The target is a Lacal_2735 family protein from Formosa.

Target sequence: MKNQFSKVGQVKPNLKKILKVEELQNLYKSFVEEAYNVMQTDGSLSDYLYFEASKLEQELIRVKANN

Starting minibinder sequence: NDDDDEEEIRRAIRRILRSLVRILIKLMKLLARLMEETDDEDLRKEVRAYIREAKRLLKDAKGVPKDEQKAMIRKIATLMMDILRVLIRALSQ

Structure prediction before any mutation:
């Protein structure tokens, strides 16, 4: 009886589903596009944002792969 | 001519600012979900502070004069980097 999956299913909420990792990734990509576009008006800001965003991309790839 | 080029630059700045505002609003929704779901009280406090700051910048952006729009882009983009860092870090736990 207790081997029913619904009874064992007191599973801690999966933050990856709750935060919708795909939506976060899409927002990340949209942000990077605008960081590039900032180059038209503020090259040093664009360089900073692009460099920092590339670090975040590696972390996001790792997060997606850990499933 | 030079006046047309300056107008193109000002239009680009306005477009970028509007786009960043839209992205920030969506990021705030993800922050709200994280704040509700996390068991980590220190993380919850940090996220609440980011939401508060984001609301303040969004209010300021509504009335920002044209000659201050570049500075507003910098403030919003910098905050968005911090928000992305905390969201990704929370997912990596």
């Amino acid at each position: 009886m207790k081997n029913q999956f619904s009874k064992v299913g007191q599973v801690k909420p999966n933050l990856k589903k709750i935060l919708k990792v795909e939506e976060l990734q899409n927002l990340y990509k949209s942000f990077v596009e605008e960081a590039y576009n900032v180059m038209q008006t503020d090259g040093s800001l664009s360089d900073y944002l692009y460099f920092e965003a590339s670090k975040l991309e590696q972390e996001l790839i790792r997060v997606k792969a850990n499933n | 001519n030079d006046d047309d080029d300056e107008e193109e630059i000002r239009r680009a700045i306005r477009r970028i600012l509007r786009s960043l505002v839209r992205i920030l609003i969506k990021l705030m929704k993800l922050l709200a979900r994280l704040m509700e779901e996390t068991d980590d009280e220190d993380l919850r406090k940090e996220v609440r502070a980011y939401i508060r700051e984001a609301k303040r910048l969004l209010k300021d952006a509504k009335g920002v004069p044209k000659d201050e729009q570049k500075a507003m882009i910098r403030k919003i983009a910098t905050l968005m980097m911090d928000i992305l860092r905390v969201l990704i870090r929370a997912l990596s736990q």

All structures and effects described here came from a structure prediction model, not from experiments, and may not reflect real binding.

The first design combined R15L and E37I, and was predicted to bind about as tightly as the start. The binder's Arg15 had formed a salt bridge with the target's Glu34, which leucine could not replace. Ile37 kept the old glutamate's contact with target Ile18 and also reached Leu15. A polar loss may have offset a hydrophobic gain, and neither change was kept.

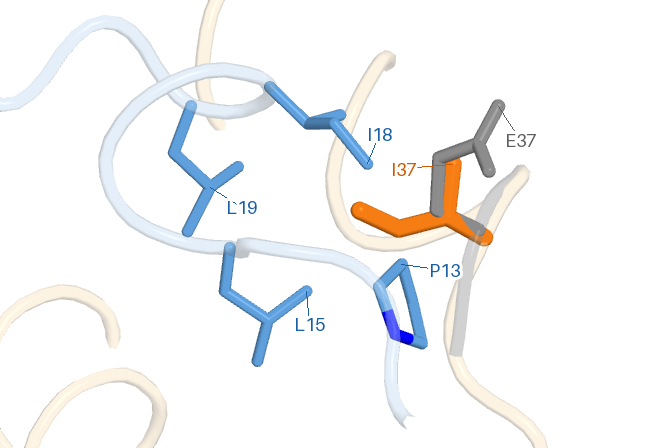
E37I near target Leu15 and Ile18, with the old side chain in gray, the new one in orange and the target's residues in blue. Dashes in these pictures mark polar contacts in a single prediction; the text counts only contacts that most of the models share.

Next came L27M with I88F, a pair predicted to impair binding. The binder's Met27 lay against the target's own Leu27, just as leucine had. Phe88 retained target Glu59 and Leu60 and added Leu24 and Tyr28, but binder Leu20 and Leu30 lost their contacts with target Phe31 and Leu24. Perhaps the ring made room for itself at the expense of other packing.

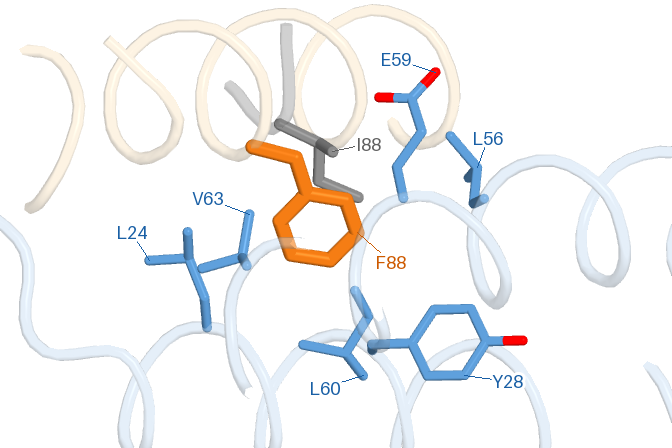
I88F among target Leu24, Tyr28, Glu59 and Leu60.

With L20K and R33F, the binder was predicted to bind much more weakly. Lys20 formed a salt bridge with target Glu34, but put a charge beside Phe31, where leucine had offered a hydrophobic partner. Phe33 still touched target Ile18 while giving up arginine's salt bridge to Glu23. The whole binder shifted, and either change could have been responsible.

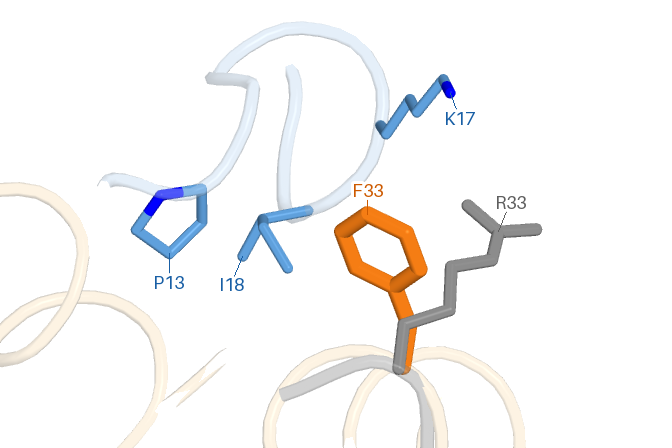
R33F near target Lys17 and Ile18, with the old binder laid onto the new pose.

A12D and R89K together were predicted to weaken binding. Binder position 12 only grazed target Gln40, before and after, and position 89 had no lasting contact, so their own contacts did not explain the result. Elsewhere, binder Arg15 lost target Glu34, and binder Leu20 lost target Phe31.

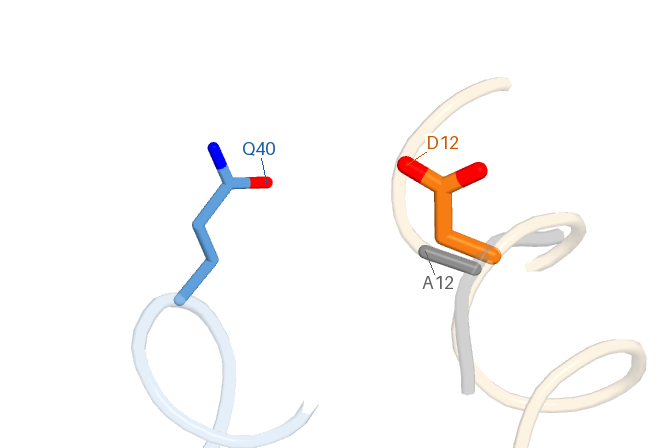
A12D beside target Gln40.

The design carrying E37D and K70Y was predicted to bind far more weakly. The shorter Asp37 left target Ile18 for a salt bridge with Lys20. Tyr70 exchanged lysine's hydrogen bond to the backbone of target Thr41 for one to Asp42, and rested against Leu45. Binder Arg33 also lost Ile18, and Arg15 lost its salt bridge, so the new polar contacts apparently did not repay what was given up.

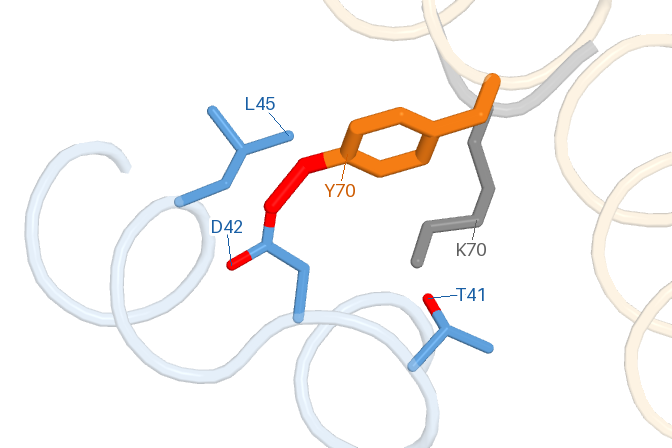
K70Y near target Thr41, Asp42 and Leu45.

L34V and I88L were then made together and were predicted to improve binding. The binder's Leu34 had scarcely reached target Leu19, whereas valine nestled against both Ile18 and Leu19. Leu88 kept target Glu59 and Leu60 and added Leu24 and Val63. Both side chains stayed aliphatic, which suggested a better fit of shape to these hydrophobic patches, though their contributions could not be separated. This became the best design so far, and both changes were carried forward.

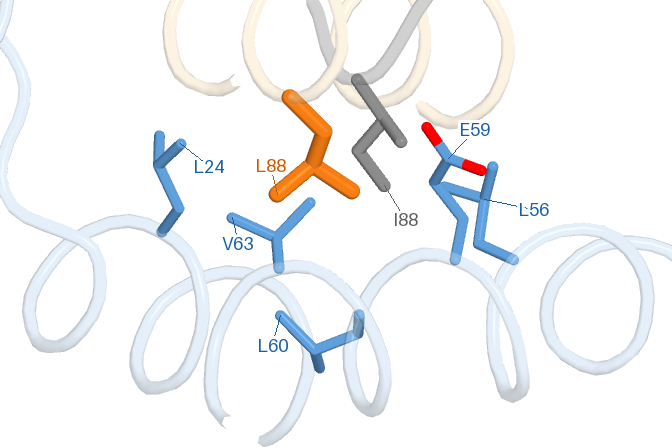
I88L among target Leu24, Glu59, Leu60 and Val63.

On that new background, A12Y and I16Y were predicted to impair binding severely. Tyr12 reached well beyond alanine, lying against target Asn37 and Thr41 and hydrogen bonding to the Asn37 backbone. Tyr16 kept isoleucine's partners, target Glu34 and Val38. However, binder Arg15 lost its salt bridge and Thr78 lost its hydrogen bond to target Glu52. Large rings on neighbouring turns of the first helix may have crowded the interface.

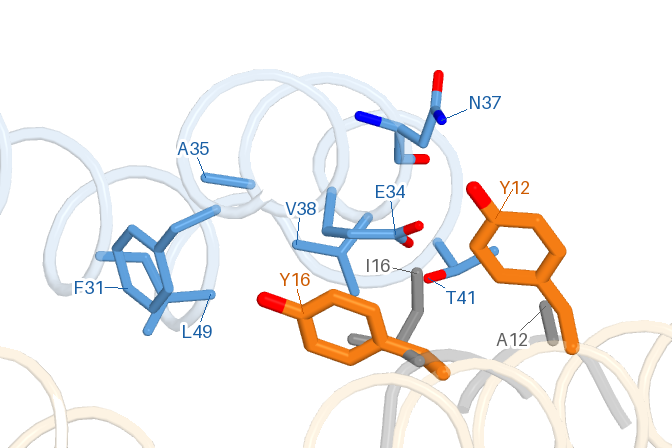
I16Y and A12Y near target Glu34, Asn37, Val38 and Thr41.

Pairing I13H with I16R left predicted binding essentially unchanged. His13 traded packing against target Thr41 for a hydrogen bond to Asp42. Arg16 still lay along target Glu34 and Val38, and it formed a salt bridge with Glu34 while binder Arg15 lost its own. One bridge seemed simply to replace another, and the pair was set aside.

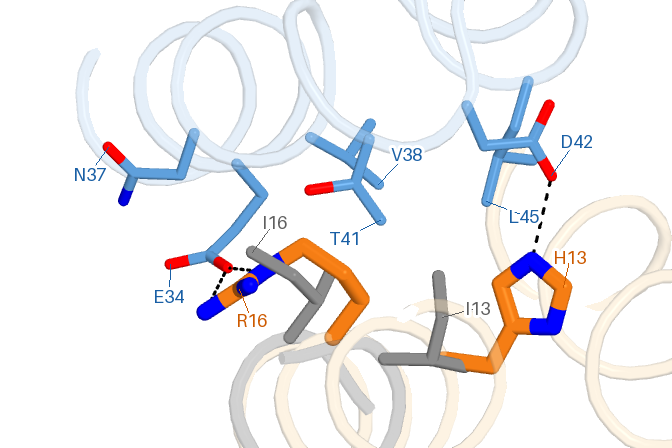
I16R and I13H near target Glu34, Val38, Thr41 and Asp42.

A large loss of binding was predicted for L27I with A77V. The binder's Ile27 now hardly met the target's Leu27. On the third helix, Ala77 had touched only target Phe31, while valine also pressed on Tyr48, Leu49 and Glu52. Binder Ile16 and Leu20 both came away from target Glu34, as though the extra bulk had wedged the surfaces apart.

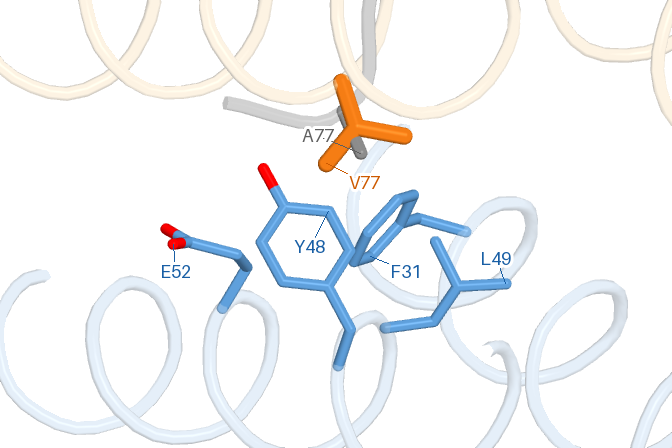
A77V among target Phe31, Tyr48, Leu49 and Glu52.

L27I appeared again, this time with I73V, and the design was predicted to bind about as well as the best design so far. Binder Ile27 stayed against target Leu27, and the smaller Val73 held target Leu45 but lost Leu49. Isoleucine could thus be tolerated at position 27, which pointed to A77V, alone or in combination, as the likelier cause of the previous loss. Neither change was retained.

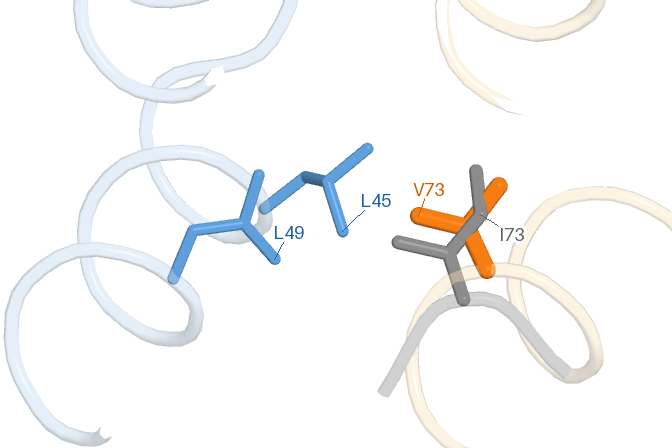
I73V beside target Leu45 and Leu49.

Combining L27A and R74N gave a design predicted to bind much more weakly. Binder Ala27 still touched target Leu27, though with far less hydrophobic surface to offer. Arg74 had stretched across target Leu45 and Tyr48, but the short, polar asparagine reached only Leu45. Both changes shortened side chains at the interface, and either may have left it poorly filled.

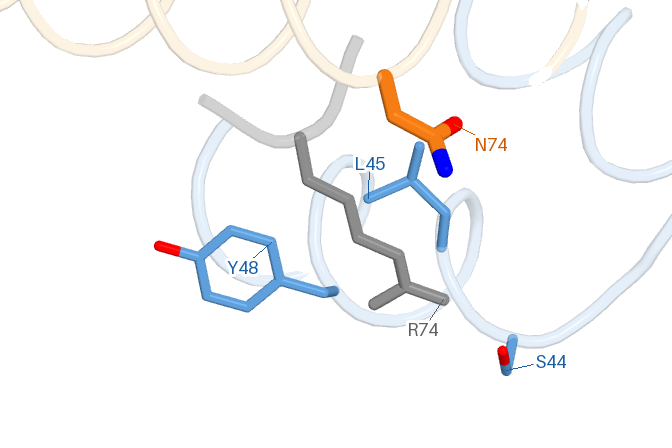
R74N near target Ser44, Leu45 and Tyr48.

I23L and L84I made no appreciable difference to predicted binding. Binder Leu23 kept target Ser30 and swapped Leu27 for Phe31. Ile84 held target Leu56 but let go of Leu24 and Tyr28, while binder Leu43 found target Leu15. The hydrophobic packing seemed to be redistributed without net benefit, and the best design so far stood.

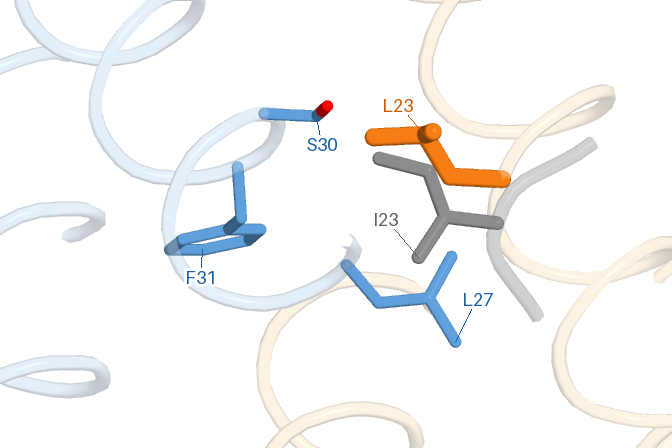
I23L near target Leu27, Ser30 and Phe31.

The changes I13A and L87F were predicted to weaken binding greatly. Ala13 only brushed target Thr41, which isoleucine had covered. Phe87 met the same target residues as leucine, Leu19 and Leu24, so its bulk brought no new partner. Binder Ile23 and Leu27 both lost the target's Leu27. A gap at position 13, crowding at 87, or both could have unsettled the first helix.

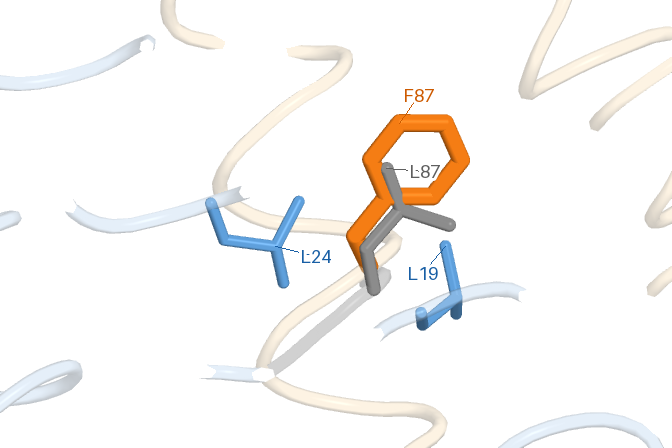
L87F beside target Leu19 and Leu24.

For I13W with D39M, predicted binding stayed about level. Like histidine earlier, Trp13 left target Thr41 and hydrogen bonded to Asp42, suggesting that this position had room for a ring with a hydrogen bond donor. In a binder loop, Met39 lost aspartate's contact with target Pro13 and only skimmed Val11. These changes were not adopted.

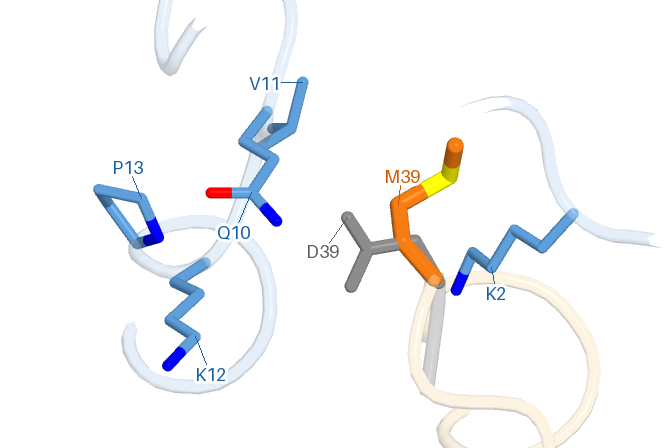
D39M near target Val11 and Pro13.

R89K returned alongside L91I, and the design was predicted to bind neither more tightly nor more weakly. Lys89, like arginine, made only glancing contact with target Glu59. Ile91 kept target Leu19, Val21 and Val63 but lost Lys16. With charge and hydrophobicity preserved, little moved, and the best design so far remained in place.

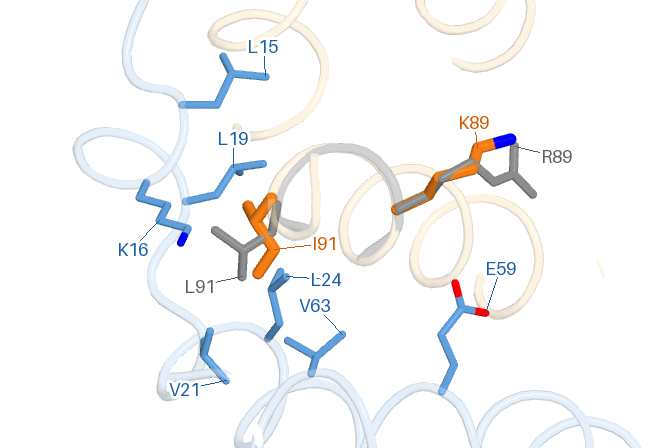
L91I and R89K near target Lys16, Leu19, Val21, Glu59 and Val63.

When L91I was paired with R74K, the design was predicted to bind more tightly. Lys74 spanned target Leu45 and Tyr48 as arginine had, and nearby binder Lys70 gained a hydrogen bond to target Ser44 and contact with Leu45. Ile91 touched target Lys16, Leu19 and Val21, and exchanged Val63 for Leu24. Since L91I had brought no gain with R89K, the benefit probably depended on R74K or on the combination. Lys70 had made the same new contacts in designs that did not improve, so they were not a full explanation. Both changes were kept.

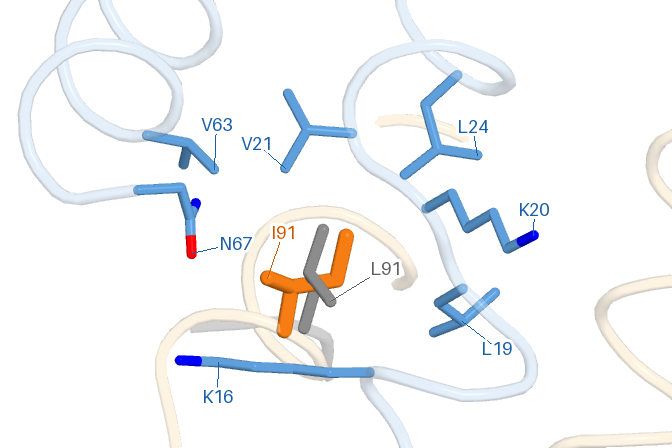
L91I among target Lys16, Leu19, Val21 and Leu24.

That design was the best overall. It carried L34V, R74K, I88L and L91I, had a confidently modelled interface, and was predicted to bind far more tightly than the start.

Final sequence: NDDDDEEEIRRAIRRILRSLVRILIKLMKLLARVMEETDDEDLRKEVRAYIREAKRLLKDAKGVPKDEQKAMIKKIATLMMDILRVLLRAISQ

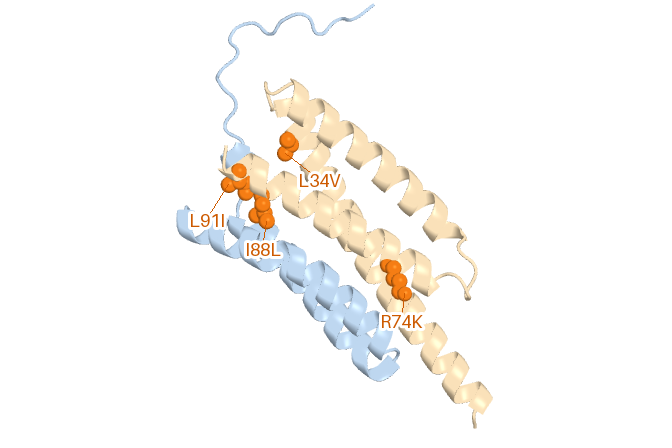
The final complex, with the target in pale blue, the binder in pale orange and the side chains that differ from the start as orange spheres.

For this target, the predictions favored a closely fitted hydrophobic face on the binder's first and third helices. Binder Val34, Leu87, Leu88 and Ile91 supplied aliphatic side chains to the patch around target Leu19, Val21, Leu24 and Val63. Binder Leu20, a small Ala77, Met80 and Met81 surrounded target Phe31, while medium-sized hydrophobic residues at 23, 27 and 84 covered target Leu27, Tyr28 and Leu56.

Around that face, the predictions favored long, positive side chains: binder Lys74 across target Leu45 and Tyr48, Lys70 beside target Asp42, and an arginine at 15 or 16 to meet target Glu34. Binder position 13 tolerated isoleucine, histidine or tryptophan.

Because changes came in pairs, the warnings were tentative. The predictions argued against aromatic rings at binder positions 12, 16, 33, 70, 87 and 88, extra bulk at 77, a charge at 20, aspartate at 12 or 37, and sharply shortened side chains at 13, 27 and 74. Above all, they favored small adjustments of shape that preserved the surrounding packing.